# A minibinder for a potassium uptake system protein

The target is a potassium uptake system protein from the Terrabacteria group, possibly a single domain of it. The site consists of strands and adjoining loops, with hydrophobic side chains among polar and charged ones.

Target sequence: MIDGLPAPWRHYSERDHGHVLVASVFPAGHCVEYTSATRRLVWGIVGARQFDSIQVTRMANATTLQPERVAIIGLGRFGMSLARELHDLGYEVTAVDIDERRVADVANFVALAAQGDGTDEELLRSLAVDHSDVAIVAQGQSLEGSVLATLLLKRLEVPWIVAKARTRLHGELLERIGADRVVYPEAEAGSRLAHSLGVRNINDYISLTESSGVAKVVAPPHFIGHTIAELGTSQHAQLNLLMIKRGRRAVVMPHFEERIQTGDELLLVGPDIEIYKFMHPGRELA

The starting binder has 64 residues and meets the site with two helices.

Starting sequence: HLSEEEIMRRELTAVGRAFARILRAFGITDTDRILGLLAQVLKATFDVDAEDIPEDAIQAVRNA

Predicted structure:
């Protein structure tokens, strides 16, 4: 048999505290114990989208929801960068590209890399792409190819599908056929730089990343008298109102019914583009 | 009845906790980096020097 493990080796199918895997033995002697708290630390892009209060309650009595396995279809600039970053964050990456050299470049660090056509169902199943928590269609040179890959991933029942689009029409098509999120990497990078330049020219900005930061802004006249809910902070991805500075006091993580008063200073944390959009409603050019 | 110093300490602790949770959700998980960024925010917002940041706020960042 295999490596001396007992035939009914421990898959801890216990429900003592939800679906917690207590221990597993892997090749090379690695043993990983999972708890709901530990799994939270390996979350990536998917987990970050849910900053609402529900996360805390869910961690108390449920299986940890975390993406551990990510498939990447297409290793152009965006796909290659994504593979590296997800690997550095601890995800198990499976990458597919038709260019053997691109595959070779990532093979040194991703869990699995294969040369092949991302629209080939037999190939994707052989790589266990159908068992991925997230799949990313990172090639967008061909409308047909990105659409077919997205449809195939949907048929494989991948629970979260992200697709790269070049144009708005392309992105609308991808959404309608089943992509859960559409990204426009080149347009988003250009927009981030432009908005970052506009935001960083005010002296009350602290950079967090290349495209996000902390901005302190005086509440503009059209905010006065409105609640945070009415201003729609939750409609901006990853935008957080950390606090309202009111005179010498701070209202930290204000309730959505808190009203903005004259003289309030808002401390916003998030992507530069979302900070800009929040402060300039109706000026959405990207 | 709380002194102004105690109110400020509690506010800075709450800011530190919230800030750390937000940054970690952004993927900024290095506690020393988060503390450095918090120090910049506190200096800009409350004119608090890094050496004057309450230990409770520092621990809130570590524990967030």
């Amino acid at each position: 048999m295999i490596d001396g493990l007992p035939a009914p080796w421990r898959h801890y199918s216990e429900r003592d505290h939800g679906h917690v895997l207590v221990a597993s033995v892997f090749p090379a002697g690695h043993c990983v114990e999972y708890t709901s708290a530990t799994r939270r630390l390996v979350w990536g892009i998917v987990g970050a989208r849910q900053f609402d209060s529900i996360q805390v309650t869910r961690m108390a009595n449920a299986t940890t929801l975390q993406p551990e396995r990510v498939a990447i279809i297409g290793l152009g600039r965006f796909g290659m960068s994504l593979a590296r970053e997800l690997h550095d964050l601890g995800y198990e990456v499976t990458a597919v590209d038709i260019d053997e050299r691109r595959v070779a470049d990532v093979a040194n660090f991703v869990a699995l890399a294969a040369q092949g056509d991302g629209t080939d169902e037999e190939l994707l199943r052989s790589l266990a792409v159908d068992h991925s928590d997230v799949a990313i269609v990172a090639q967008g040179q061909s409308l047909e190819g990105s659409v077919l890959a997205t449809l195939l991933l949907k048929r494989l029942e991948v629970p979260w599908i992200v697709a790269k689009a070049r144009t708005r029409l392309h992105g609308e098509l991808l959404e309608r056929i089943g992509a859960d999120r559409v990204v426009y990497p080149e347009a988003e990078a250009g927009s981030r730089l432009a908005h970052s330049l506009g935001v960083r020219n005010i002296n009350d900005y602290i950079s967090l990343t290349e495209s996000s930061g902390v901005a302190k802004v005086v509440a503009p006249p059209h905010f006065i008298g409105h609640t945070i809910a009415e201003l729609g902070t939750s409609q901006h991805a990853q935008l957080n109102l950390l606090m309202i500075k009111r005179g010498r006091r701070a209202v930290v993580m204000p309730h959505f019914e808190e009203r903005i008063q004259t003289g309030d200073e808002l401390l916003l944390v998030g992507p530069d583009i979302e900070i800009y959009k929040f402060m300039h409603p109706g000026r959405e050019l990207a | 009845h709380l002194s102004e110093e105690e109110i400020m300490r509690r506010e800075l602790t709450a800011v530190g906790r919230a800030f750390a949770r937000i940054l970690r959700a952004f993927g900024i998980t290095d506690t020393d980096r988060i503390l450095g960024l918090l120090a910049q925010v506190l200096k800009a917002t409350f004119d608090v020097d890094a050496e004057d940041i309450p230990e409770d706020a520092i621990q809130a960042v570590r524990n967030a």

All structures and binding effects here are computed, not measured. Each candidate is built from and compared with the reference, the best design so far. Substitutions are always in the binder, and residues numbered above 200 are the target's.

## Leucine in place of Ile22, tyrosine in place of Arg33

Ile22, in the first helix, touches target Asn240 and Val269. Arg33, in the second, hydrogen-bonds to the backbone of Leu208. With both substitutions, predicted binding is far worse than the reference's. No reliable placement emerges, and neither change can be singled out.

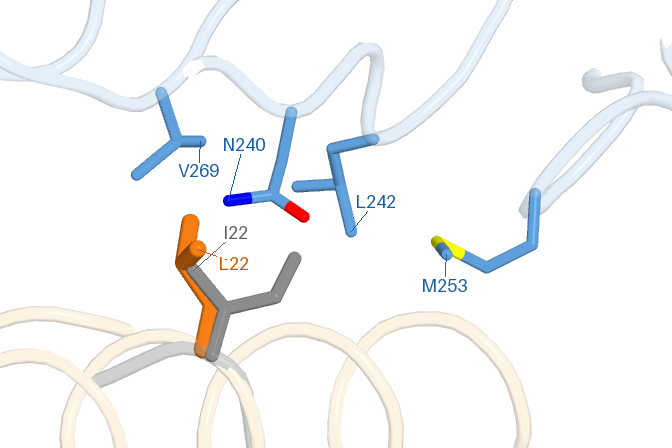
Leucine at 22 (orange) overlaid on the earlier pose with isoleucine (gray), near target Asn240, Leu242, Met253 and Val269 (blue). In every panel, a dashed line is a polar contact in that particular model; the discussion ignores those that don't recur across predictions.

## Glycine in place of Ala18

Ala18, in the first helix, rests against target Met253. The computed verdict on glycine is a greatly impaired binder, with no dependable pose. Losing the methyl group probably removes a snug contact and loosens the helix.

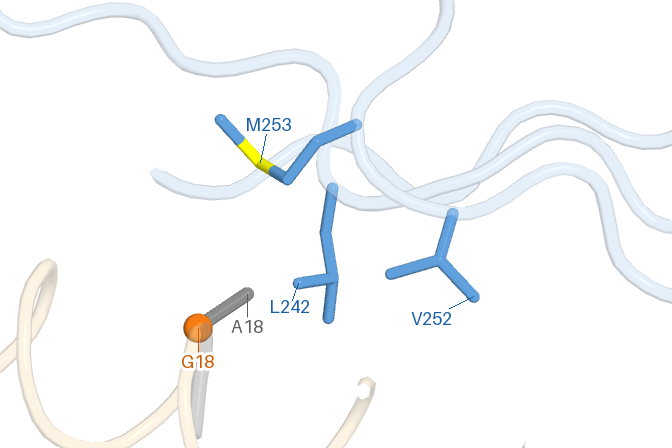
Glycine at 18, overlaid near target Leu242, Val252 and Met253.

## Tyrosine in place of Phe19

Phe19, in the first helix, contacts target Val214. Tyrosine sharply decreases predicted affinity. Its pose is uncertain, but a polar hydroxyl plausibly suits this hydrophobic patch poorly.

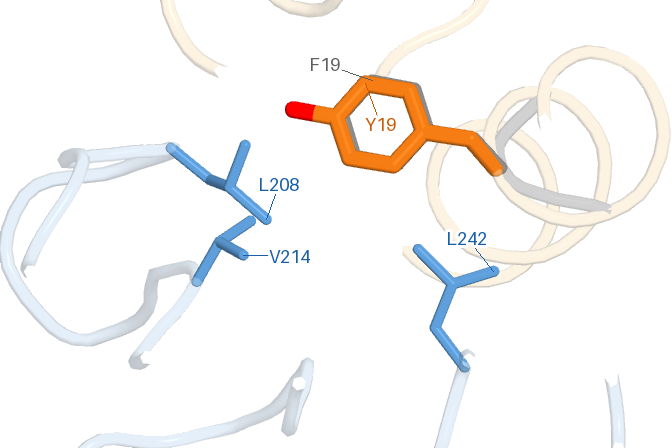
Tyrosine at 19, overlaid near target Leu208, Val214 and Leu242.

## Alanine in place of Val15, isoleucine in place of Ala44

Val15, in the first helix, touches target Val252, while Ala44, in the second, only grazes Ile206 and Lys216. Predicted affinity following both substitutions turns out far higher, and this candidate becomes the reference.

Ala15 meets Met243. Ile44 lies against Asp204 and Ile206, with a backbone hydrogen bond to Lys216. The larger side chain may fill unused space, though the gain belongs to the pair.

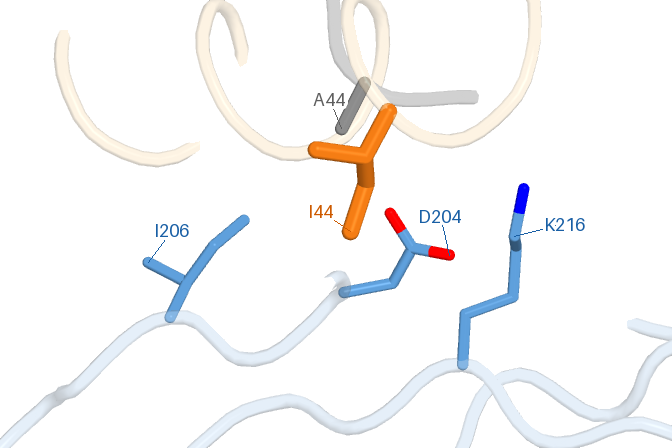
Isoleucine at 44 beside target Asp204, Ile206 and Lys216.

## Threonine in place of Ile44

Ile44 contacts target Asp204, Ile206 and Lys216. Modelled binding with threonine is much worse than the reference's, and no trustworthy pose results. Threonine is also branched but smaller and polar, suggesting that hydrophobic bulk matters here.

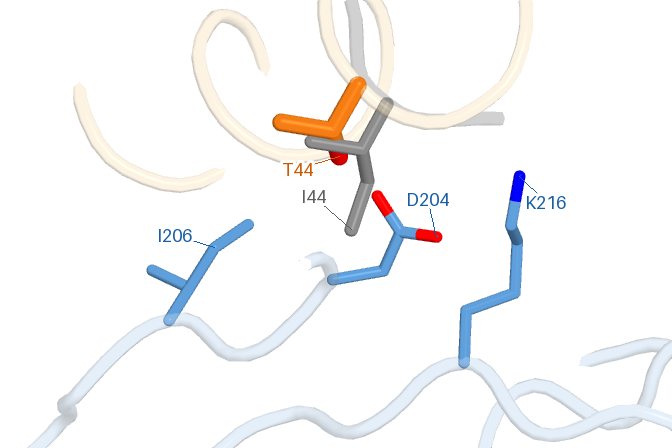
Threonine at 44, overlaid near target Asp204, Ile206 and Lys216.

## Methionine in place of Ala15

Ala15 touches target Met243. The predicted verdict on methionine is a roughly equivalent binder, so the reference stands. Met15 reaches Leu242 as well, and binder Ile28 and Val41 gain contacts, but Thr45 loses Lys245. There appears to be room for a flexible chain, without net benefit.

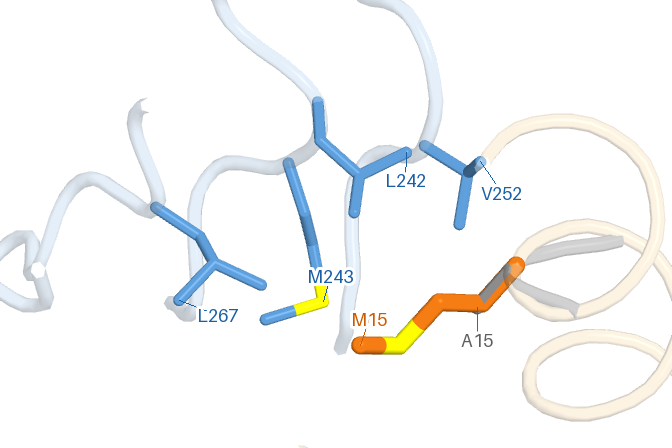
Methionine at 15 beside target Leu242, Met243, Val252 and Leu267, with the old binder overlaid.

## Methionine in place of Phe46

Phe46, in the second helix, lies against target Met243, Lys245 and Ala250. Methionine greatly decreases computed affinity. It keeps the latter two contacts but misses Met243, while binder Thr45 loses Lys245 and Glu4 loses a salt bridge to Arg248. A broad, rigid ring probably fills this spot better.

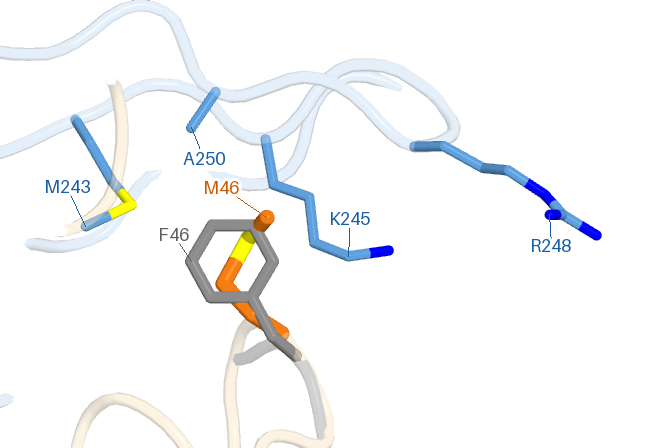
Methionine at 46 beside target Met243, Lys245, Arg248 and Ala250.

## Lysine in place of Phe19

In this reference, Phe19 touches target Val214 and Leu242. Predicted affinity with lysine turns out far lower, with no reliable placement. As with tyrosine, the likely cost is a polar group among hydrophobic neighbors.

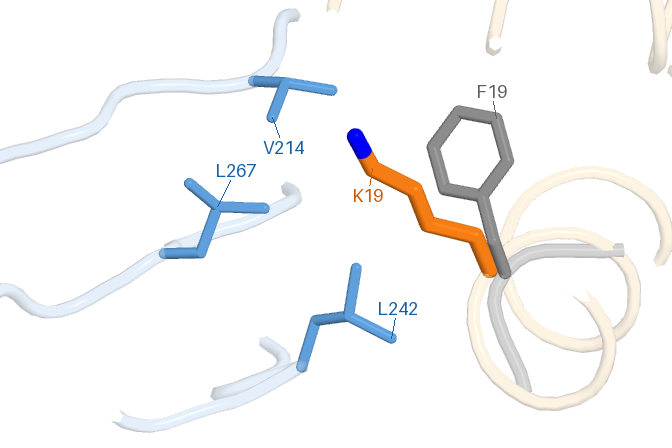
Lysine at 19, overlaid near target Val214, Leu242 and Leu267.

## Methionine in place of Ala15, histidine in place of Ile22

Ala15 touches target Met243, and Ile22 touches Asn240, Leu242 and Val269. After both substitutions, predicted binding is far worse than the reference's.

Met15 contacts Met243, Val252 and Leu267. His22 hydrogen-bonds to Asn240 and keeps Leu242 but loses Val269. Since methionine alone is about neutral, histidine is the likelier cause, its hydrogen bond perhaps a poor trade for hydrophobic fit.

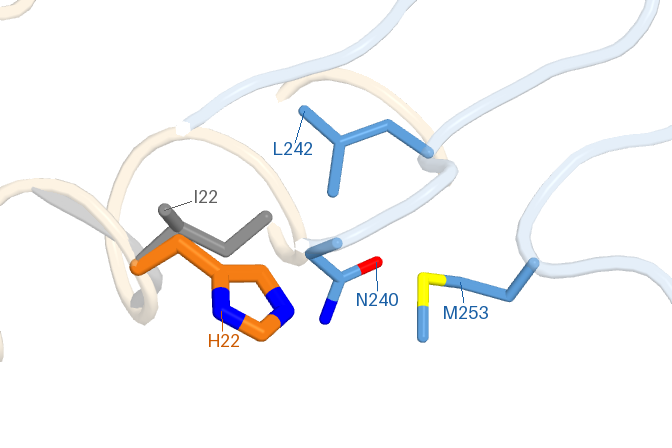
Histidine at 22 beside target Asn240, Leu242 and Met253, with the old binder overlaid.

## Leucine in place of Val41

Val41, in the second helix, sits against target Ile206 and Val214. The computed verdict on leucine is a severely impaired binder. Leu41 contacts Leu242 and Leu267 instead of valine's partners. Both side chains are hydrophobic, so size and shape probably make the difference.

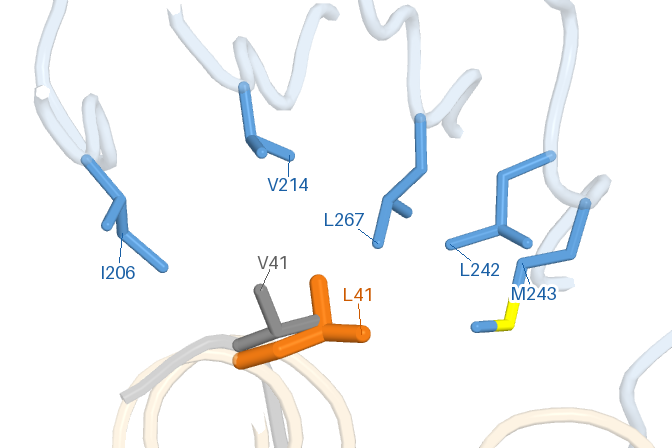
Leucine at 41 among target Ile206, Val214, Leu242, Met243 and Leu267.

## Tryptophan in place of Glu11

Glu11, in the first helix, touches target Arg249 and Ala250, forming a salt bridge with the former and a hydrogen bond to the latter's backbone. Tryptophan strongly decreases predicted affinity.

The ring meets Ala250 and Val252, but the pose shifts, and binder Ile7 and Ala14 lose their contacts. New hydrophobic contacts apparently cannot replace the polar anchor.

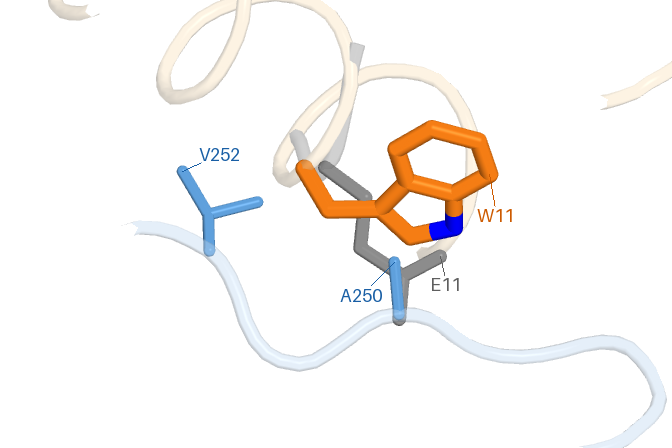
Tryptophan at 11 beside target Ala250 and Val252, with the old binder overlaid.

## Valine in place of Ala18

Ala18 touches target Met253. Modelled affinity with valine turns out much lower. Val18 keeps Met253 and adds Leu242, so the contacts do not explain the drop. Valine may crowd the site, and like glycine it favors a helix less than alanine does.

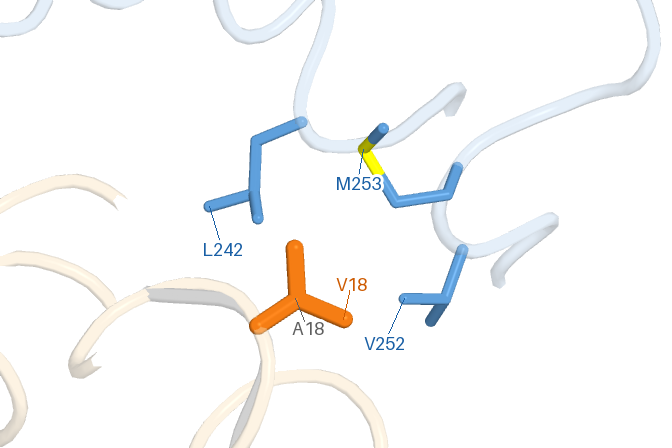
Valine at 18 beside target Leu242, Val252 and Met253, with the old binder overlaid.

## Lysine in place of Phe26

Phe26, late in the first helix, lies against target Gln238, Gly270 and Pro271. Predicted binding with lysine is better than the reference's, and this candidate becomes the new reference, keeping Ala15 and Ile44.

Lys26 hydrogen-bonds to Asn240 and the backbone of Gln238 and touches Val269. Its amine probably suits this polar edge, while its carbon chain still offers hydrophobic contact.

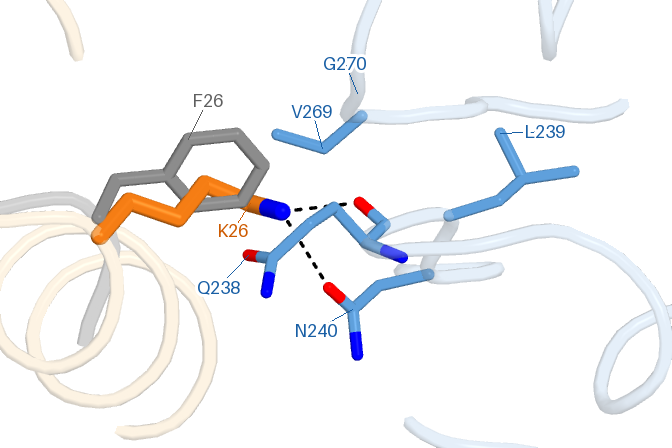
Lysine at 26 beside target Gln238, Leu239, Asn240, Val269 and Gly270, with the old binder overlaid.

## Phenylalanine in place of Leu23

Leu23, in the first helix, contacts target Leu208. The predicted verdict on phenylalanine is a greatly impaired binder. The ring keeps Leu208 and adds Val214, but binder Glu4, Ile7 and Glu11 all lose contacts with Arg249. The extra bulk may lever the helix's other end away.

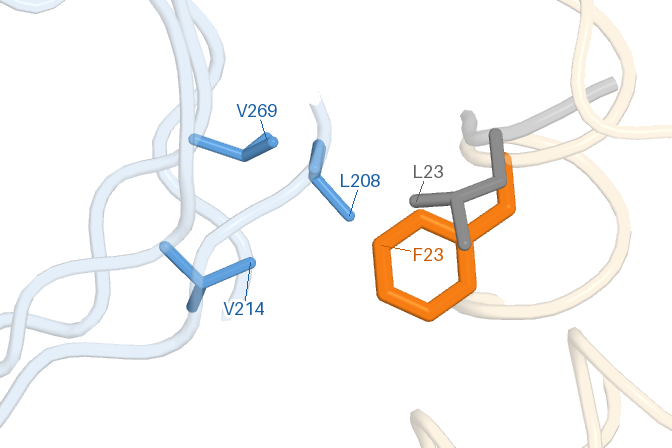
Phenylalanine at 23 beside target Leu208, Val214 and Val269.

## Glycine in place of Glu11

Glu11 holds target Arg249 by a salt bridge and Ala250 by a hydrogen bond. Glycine sharply decreases computed affinity and merely brushes Val252. Together with tryptophan, this points to a need for the carboxylate, though glycine may also weaken the helix.

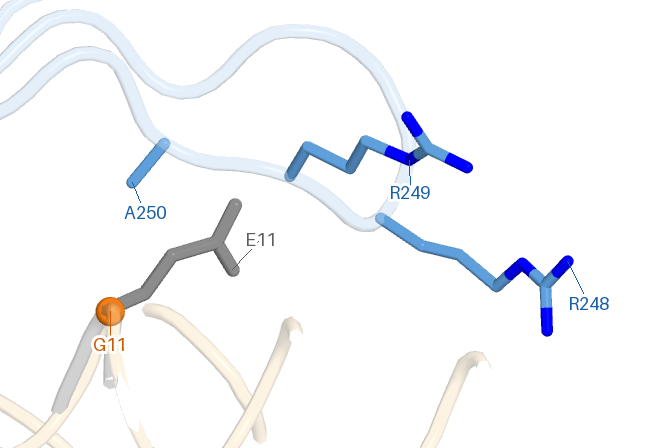
Glycine at 11 near target Arg248, Arg249 and Ala250.

## Alanine in place of Glu4, proline in place of Ala15

Glu4, early in the first helix, forms a salt bridge with target Arg249. Ala15 now only skims Leu242, Met243 and Val252. Predicted affinity following both substitutions turns out far lower, with no dependable pose. Alanine removes a charge pair and proline tends to break helices, so either could be responsible.

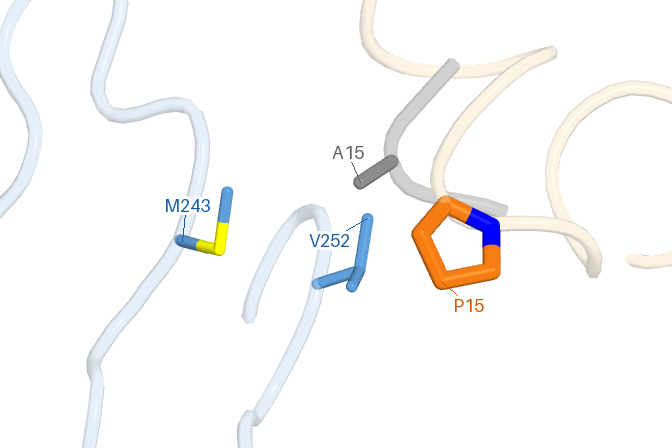
Proline at 15, overlaid near target Met243 and Val252.

## The final design

The best design has alanine in place of Val15, lysine in place of Phe26 and isoleucine in place of Ala44. It is predicted to bind far better than the start, with a confidently modelled interface.

Final sequence: HLSEEEIMRRELTAAGRAFARILRAKGITDTDRILGLLAQVLKITFDVDAEDIPEDAIQAVRNA

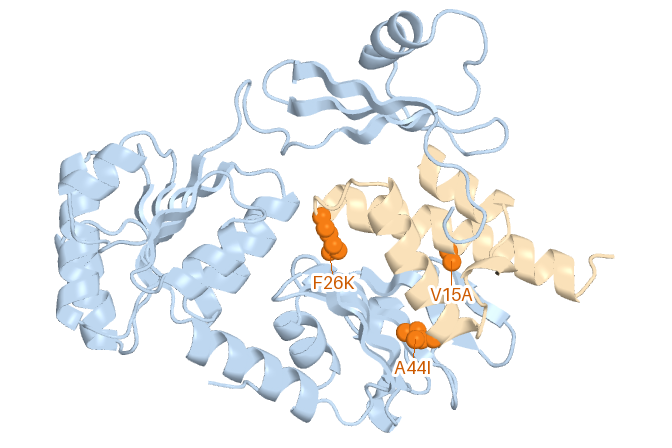
The final complex, with the target pale blue, the binder pale orange and the changed side chains as orange spheres.

## What this target wants from a binder

The predictions favor a closely fitted hydrophobic center. Binder Phe19, Ile22, Leu23 and Val41 cover target Ile206, Leu208, Val214, Leu242 and Val269. Beside them, position 44 suits a bulky hydrophobic residue against Ile206, position 46 an aromatic ring against Met243, and position 18 an alanine against Met253. Position 15 accepts alanine or methionine.

At the edges, the models favor matched polar groups: glutamate at 11 for target Arg249 and Ala250, and lysine at 26 for Gln238 and Asn240. Binder Glu4 and Arg33 also make polar contacts, but neither is tested alone.

They disfavor polar side chains at 19, 44 and probably 22, larger ones at 18, 23 and 41, glycine at 11 or 18, and changes that loosen the hold on target Arg249, even when new contacts appear elsewhere.